# Nanobody variants against a Clostridium tyrobutyricum rhodanese domain protein

The target is a rhodanese domain protein from Clostridium tyrobutyricum.

Target sequence: MKHFRIITDKELKKLLEGPRPPILIDVRDNDEFCKGHIKTSKNIPIEDFEDAIKKMKLNNNAIIVVYCKTGKSSLIACNILKDLGFKKIYNFRGIDNWHYKLKCN

Starting nanobody, numbered sequentially rather than by an antibody scheme: EVQLVESGGGLVQPGGSLTLSCAASGFRVYAHNMAWYRQAPGKKRELVAGISLFGDTKYMDSVKGRFTISRDNAKNSVYLQMNSLRAEDTAVYYCARLKGGEPKFDGEVDSWGQGTLVTVSS

Computed backbone of the complex, before any changes:
């Protein structure tokens, strides 16, 4: 089993407020995203994830943080990113780890 | 381009075994719900077995205990081990990728393979 660096909400908040914020991706379904998500995140459901990431044509050194509902889909997304050659991958796991305000749509 | 290529079909006697293989390209099998369907002549295509992106499995009642679905992420492949084959298992077997990111098998199929024929005859 491949393990990725787990990032805490405090660490993620610091990165998001810093000079080079990470690409933050919510791999839940759009319905869940609209009910509440971390501000600045892109919604890319897990079944669309690989195709969407390839189309973004990101540099392999881009900092990418992924989260989902429980941590299962975010781990799958992290494995996809590793297989695509990304070097700076962080797993935030489930959205319940975020103890700051959420953006609602 | 998404492609699914089935192999391993053939002629087998009742009680025999076959292993079907589905080689996938254009996507990673471990990120999708995957399934085997079958279609006998004159009948509708029906779900035989599924394996979710999280590894959960489901089987139609008539094949439980006889068939096993599995996947090999390194080979990007899905398998159907068929044991104790019966005449009623005769069909063209299709590998399928299902829509959706939830571990469910009632969703729409978004990609089909070409099929591989399994004939069980005495």
């Amino acid at each position: 089993m491949k393990h990725f660096r787990i990032i805490t909400d405090k660490e993620l908040k610091k990165l998001l407020e810093g000079p080079r914020p990470p690409i933050l991706i919510d791999v839940r379904d759009n319905d869940e995203f609209c009910k509440g998500h971390i501000k600045t995140s892109k919604n890319i459901p897990i079944e669309d994830f690989e195709d969407a990431i390839k189309k973004m044509k990101l540099n392999n050194n881009a900092i990418i943080v992924v989260y989902c509902k429980t941590g299962k889909s975010s781990l799958i997304a992290c494995n996809i990113l590793k297989d695509l050659g990304f070097k700076k991958i962080y797993n935030f796991r489930g959205i319940d780890n975020w103890h700051y305000k959420l953006k609602c749509n | 381009e998404v492609q699914l290529v089935e192999s391993g079909g053939g002629l087998v006697q009742p009680g025999g075994s076959l292993t079907l293989s589905c080689a996938a390209s254009g996507f990673r099998v471990y990120a999708h719900n995957m399934a085997w369907y079958r279609q006998a002549p004159g009948k509708k295509r029906e779900l035989v077995a599924g394996i979710s992106l999280f590894g959960d499995t489901k089987y139609m009642d008539s094949v439980k205990g006889r068939f096993t679905i599995s996947r090999d992420n390194a080979k990007n492949s899905v398998y159907l081990q068929m044991n104790s084959l019966r005449a009623e298992d005769t069909a063209v077997y299709y590998c399928a990728r299902l829509k959706g990111g939830e571990p469910k098998f009632d969703g729409e199929v978004d990609s089909w393979g070409q099929g591989t024929l399994v004939t069980v005859s005495s």

Every effect described here rests on a model's rating of a predicted interface, so structures and outcomes alike are computed, not measured.

## The CDR1 backbone and its neighbours

G26N, in CDR1, scores about level with the starting design, which remains the incumbent. Neither glycine nor asparagine keeps a consistent contact with the target, so the added amide appears to have nothing to engage.

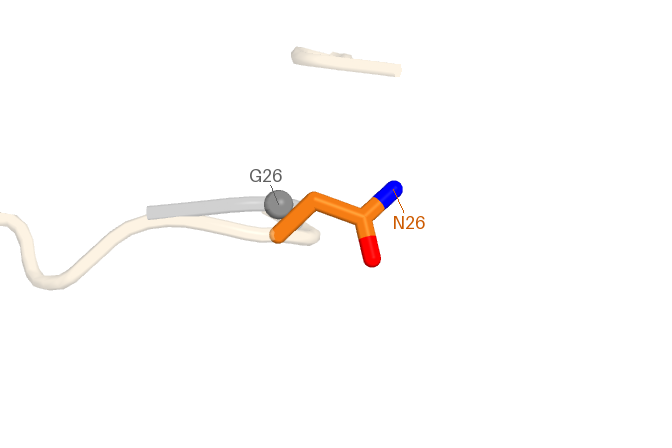
G26N, with the old side chain in gray and the new in orange; target residues, blue in close-ups, are too distant to be drawn here. These views use one predicted model apiece and draw its polar contacts as dashes; the description keeps to bonds found in a majority of the models.

A31G, also in CDR1, is favored by the calculation and becomes the incumbent. Alanine only grazes target Glu47, Ile76 and Ile80, and glycine does the same while also brushing Ile46. The larger changes lie nearby: the backbones of binder Gly26 and Arg28 gain hydrogen bonds to target Lys54 and Glu50, respectively, and binder His32 trades packing against target Glu47 for a hydrogen bond to Glu50. Binder Arg28 loses its salt bridge to target Glu50 and its packing against Asp83. Removing the methyl group may let the loop settle into a better hydrogen-bonding position.

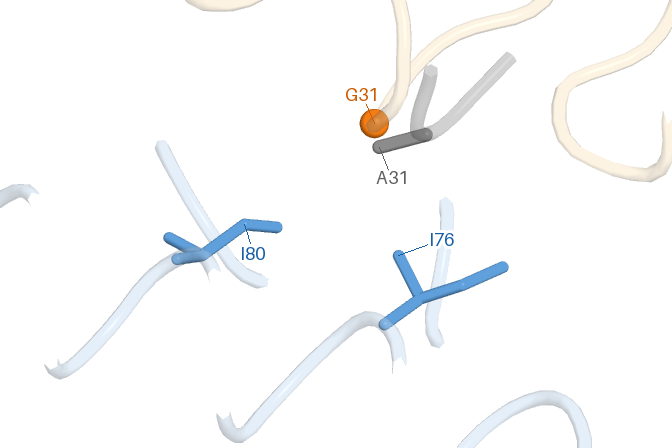
A31G beside target Ile76 and Ile80.

F27V, in the same loop, is predicted to weaken binding greatly and is dropped. Both side chains make only glancing contact with target Glu50 and Lys54, so the contacts do not explain the loss. The phenyl ring may support the loop's shape in a way that a short, branched valine cannot.

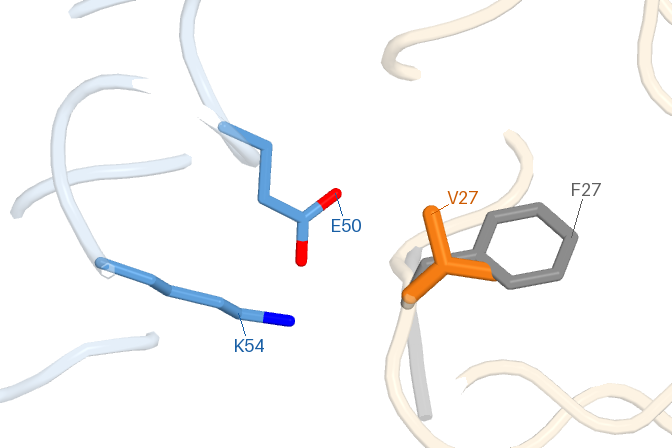
F27V with target Glu50 and Lys54.

## CDR3 and the aromatic side chains of CDR1 and CDR2

K99Q, in CDR3, scores far below the incumbent. Binder Lys99 has no persistent contact with the target, yet the glutamine variant cannot be placed reliably in the complex. No lost contact accounts for this, although the lysine might help shape CDR3 or offer general attraction toward an acidic site. It is retained.

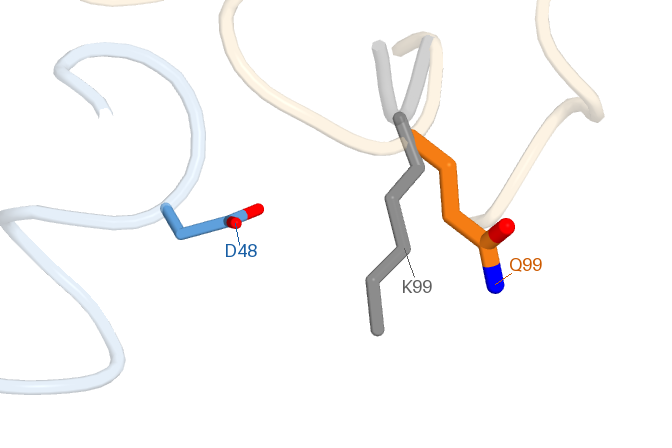
K99Q laid onto the earlier design's pose, with target Asp48.

Y30W enlarges an aromatic side chain in CDR1 and is strongly disfavored by the calculation. Binder Tyr30 lies against target Ile76, Asn79 and Ile80, and hydrogen bonds to Asp83 and to the backbone of Asn79 and Ile80. Tryptophan keeps only the packing with Asn79 and Ile80, and renewed contact between binder Arg28 and target Asp83 does not compensate. The bulkier indole, lacking a hydroxyl, probably cannot satisfy the same polar partners, and tyrosine stays.

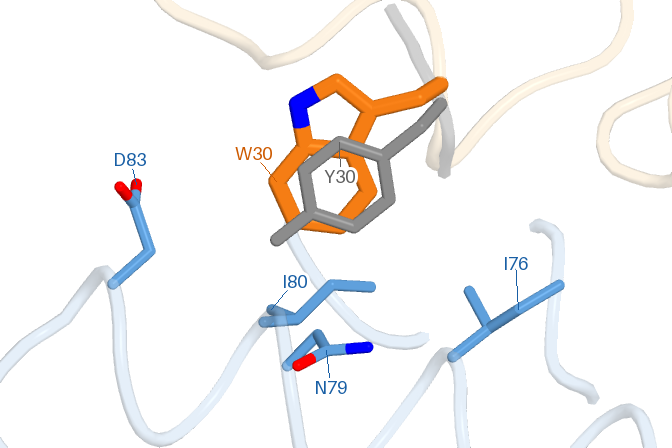
Y30W among target Ile76, Asn79, Ile80 and Asp83.

F54S, in CDR2, leaves predicted binding essentially unchanged, and the incumbent stands. Binder Phe54 rests against target Lys72 and Ile76, whereas serine makes no lasting contact. The ring's packing therefore seems to bring little net benefit, even though it is part of the interface.

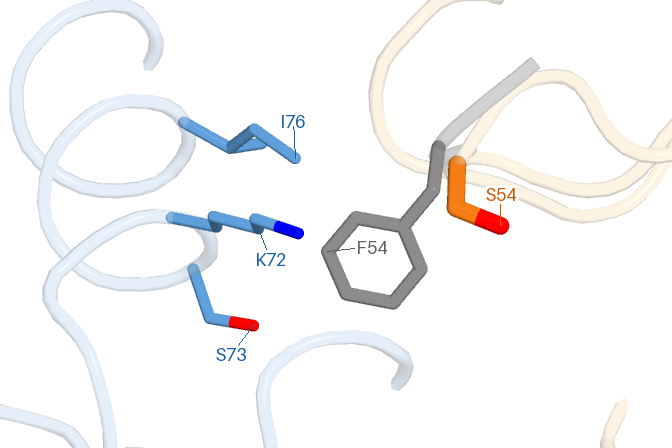
F54S with target Lys72, Ser73 and Ile76.

E102D shortens an acidic side chain in CDR3 and is computed to be neutral, so it is not adopted. Glutamate just brushes target Glu47, and aspartate has no regular partner; elsewhere, binder Arg28 picks up packing against target Asp83. Keeping the same charge at a peripheral position plausibly changes little.

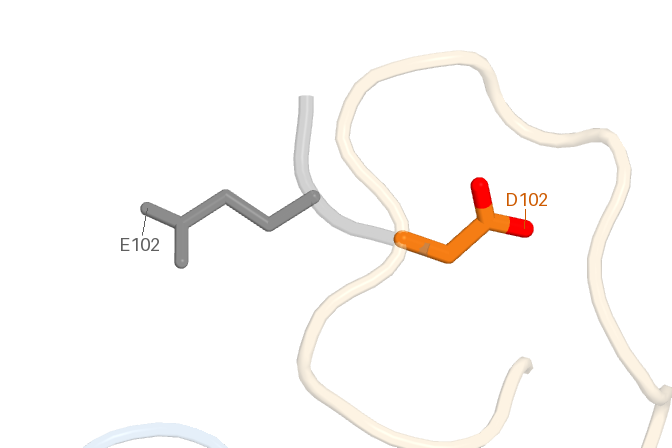
E102D, with the old binder laid onto the new pose and no target residue near enough to draw.

Y30R, back in CDR1, is computed to be highly unfavorable and is set aside. The variant yields no dependable binding geometry, so its contacts cannot be interpreted. Arginine could in principle pair with target Asp83, but a flexible, charged chain is probably a poor replacement for a ring seated against target Ile76 and Ile80.

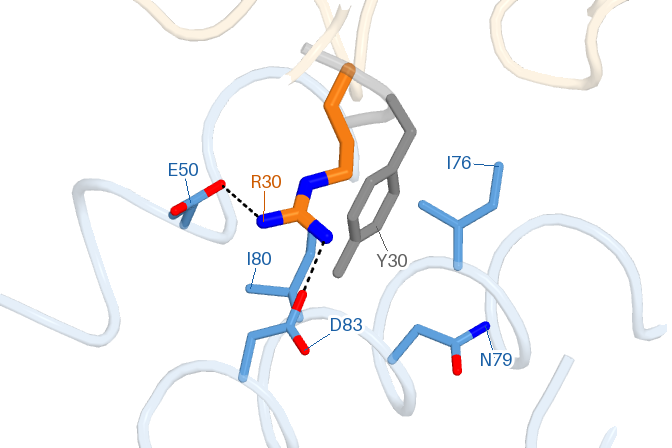
Y30R with target Glu50, Ile76, Asn79, Ile80 and Asp83.

F27L, also in CDR1, scores below the incumbent, which keeps its phenylalanine. The light contact with target Glu50 and Lys54 persists and again offers no explanation. Leucine costs less than valine does, consistent with a need for hydrophobic bulk to support the loop.

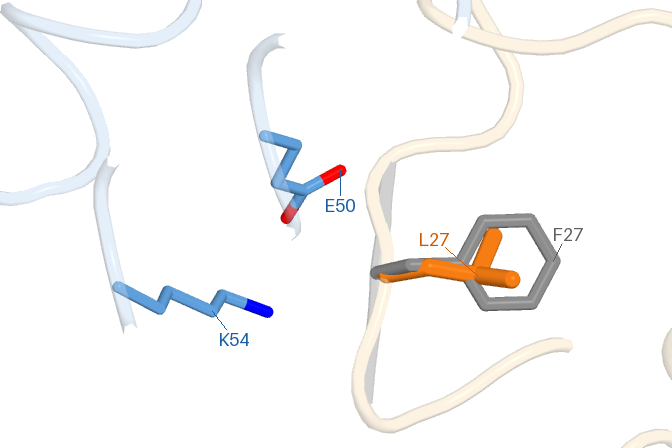
F27L near target Glu50 and Lys54.

F54N, in CDR2, is predicted to weaken binding sharply and is not kept. Asparagine holds on to target Lys72 but loses Ile76. That loss alone cannot be the cause, since serine gives up both contacts without a penalty. One possibility is that the amide reaches far enough into the interface to shed water without finding a hydrogen-bond partner, while the smaller serine stays clear.

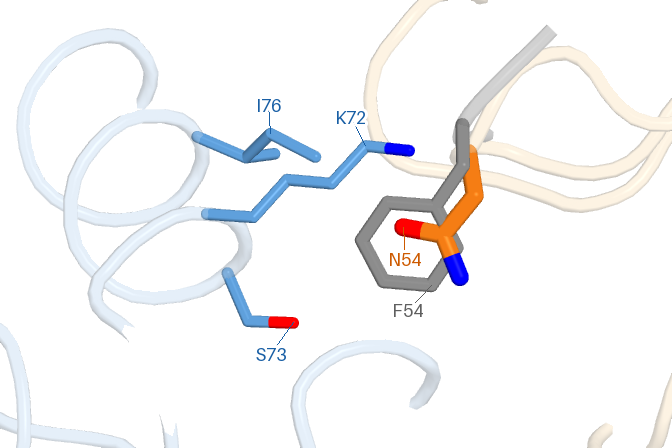
F54N with target Lys72, Ser73 and Ile76.

## Facing the target's acidic residues

R28L, in CDR1, is predicted to strengthen binding and joins A31G in the incumbent. Arginine forms a salt bridge with target Asp83 and a backbone hydrogen bond to Glu50. Leucine preserves the backbone bond and replaces the salt bridge with packing against target Glu50, Ile80 and Asp83. Despite the surrounding acids, covering Ile80 and the carbon portions of those side chains appears to be worth more than the charge pair.

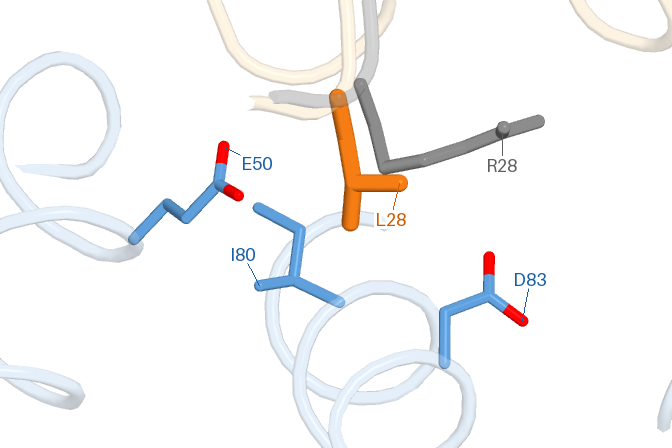
R28L with target Glu50, Ile80 and Asp83.

G101K, in CDR3, scores above the incumbent and is carried forward with A31G/R28L. Glycine scarcely reaches target Glu47, whereas lysine lies along both Asp29 and Glu47 of the target and forms a salt bridge with Asp29. The gain likely comes from a long side chain that adds contact surface while delivering positive charge to an acidic patch.

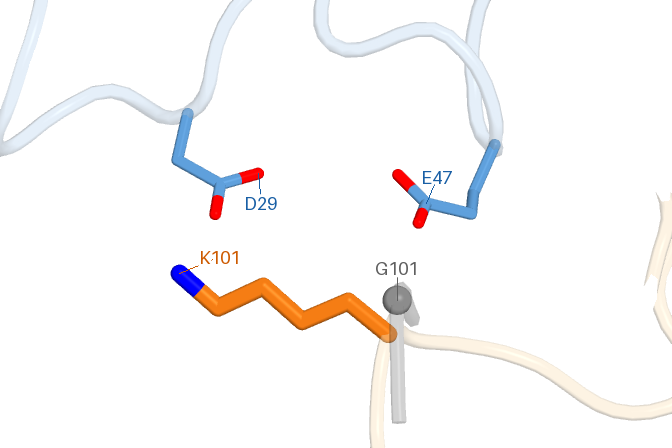
G101K with target Asp29 and Glu47.

K101H, at that same position, is disfavored by the calculation, so lysine remains. Histidine makes a hydrogen bond to target Glu47 but gives up the packing and the salt bridge to Asp29. Being shorter and mostly uncharged at neutral pH, it probably lacks both the reach and the charge that suit this patch.

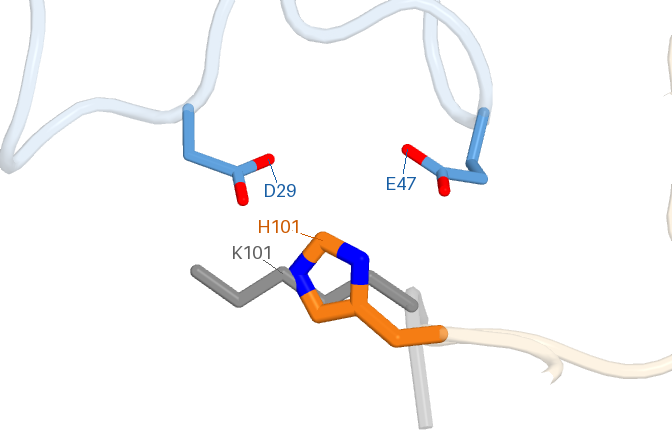
K101H beside target Asp29 and Glu47.

L28T, in CDR1, scores far below the incumbent and is discarded. Threonine retains the backbone hydrogen bond and packing with target Glu50, and even adds another hydrogen bond to it, but no longer packs against target Ile80 or Asp83. As with arginine, a polar interaction here seems less valuable than leucine's nonpolar coverage.

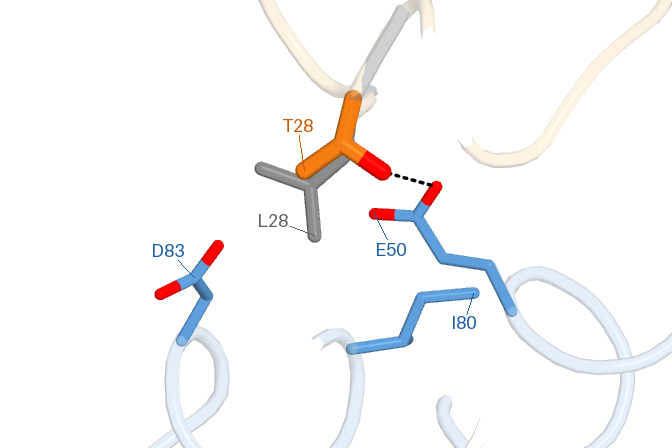
L28T with target Glu50, Ile80 and Asp83.

## Around target Glu47 and Ile76

L53F, in CDR2, is computed to be strongly unfavorable, and leucine is kept. Both residues sit against target Ile46, Glu47 and Ile76, so the identity of the partners does not explain the difference. The larger, rigid ring may fit poorly in a space that accommodates leucine.

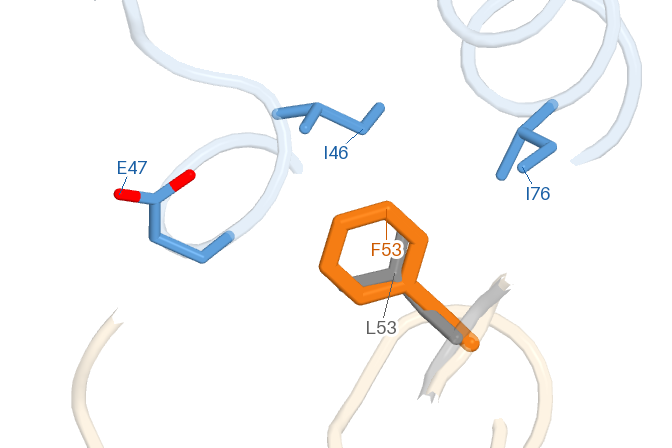
L53F against target Ile46, Glu47 and Ile76.

G100R, in CDR3, makes no appreciable difference to predicted binding and is not carried forward. Arginine, like glycine, only skims target Glu47 and forms no salt bridge. The contrast with neighbouring binder Lys101 suggests that extra positive charge needs to be positioned to meet a carboxylate.

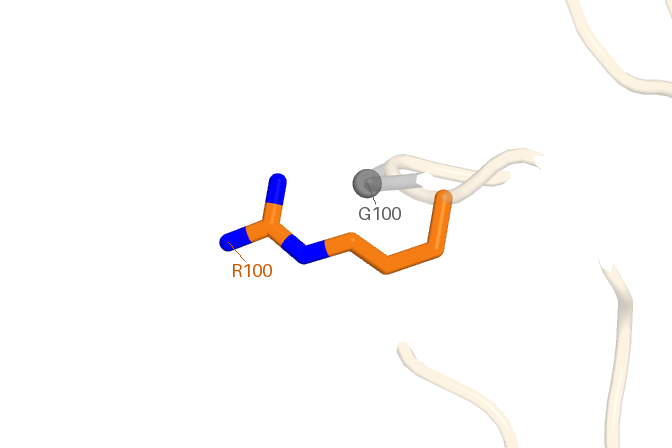
G100R, with no target residue close enough to be shown.

Y30S, in CDR1, is heavily disfavored by the calculation, leaving the incumbent in place. Serine loses tyrosine's packing and its hydrogen bonds to target Asn79, Ile80 and Asp83, keeping only a faint contact with Ile76. Binder Leu53 also loses its packing against target Ile76. A hydroxyl apparently achieves little here without the ring that positions it and covers the isoleucines.

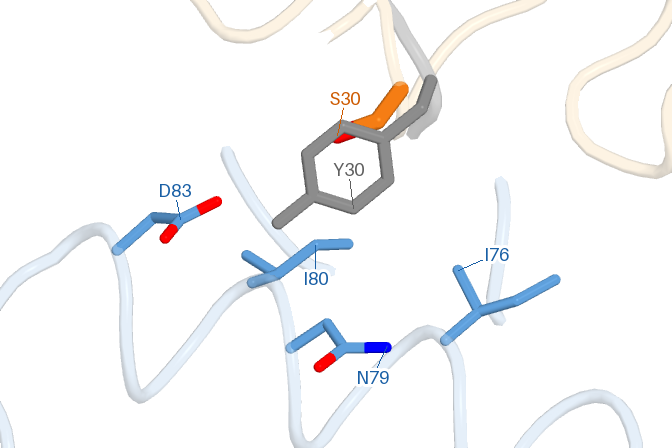
Y30S with target Ile76, Asn79, Ile80 and Asp83.

## The interface as a whole

The best design in the series is R28L/A31G/G101K, which scores far above the starting nanobody and has a confidently predicted interface.

Final sequence: EVQLVESGGGLVQPGGSLTLSCAASGFLVYGHNMAWYRQAPGKKRELVAGISLFGDTKYMDSVKGRFTISRDNAKNSVYLQMNSLRAEDTAVYYCARLKGKEPKFDGEVDSWGQGTLVTVSS

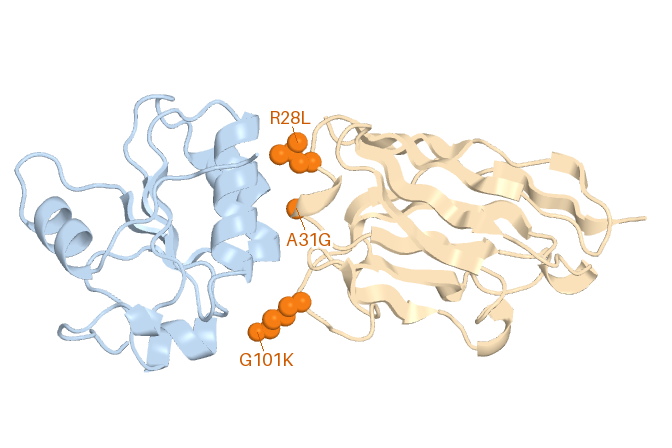
The whole final complex, with the target in pale blue, the binder in pale orange and the side chains that differ from the start as orange spheres.

The predictions favor a binder that covers the target's helical patch of Ile46, Ile76 and Ile80 while meeting the polar groups around it. In CDR1, that means tyrosine at position 30 for combined packing and hydrogen bonding, leucine at 28 for nonpolar coverage, and glycine at 31. In CDR2 they favor leucine at 53, and in CDR3 a long, positive lysine at 101 that reaches target Asp29.

The modelled complex also has hydrogen bonds from the binder's Gly26 backbone to target Lys54 and from binder His32 to target Glu50, plus a salt bridge from binder Arg97 to target Asp51, although no variant isolates their contributions. Binder Phe27 and Lys99 are favored over their tested replacements despite making little direct contact. Binder positions 26, 100 and 102 each tolerate the substitution tried, without gain.

The calculations argue against replacing binder Tyr30 with tryptophan, arginine or serine, shrinking Phe27, or enlarging Leu53 to phenylalanine. They also disfavor threonine at 28, glutamine at 99 and histidine at 101. Position 54 accepts phenylalanine or serine but not asparagine, so even a dispensable side chain needs care in its replacement.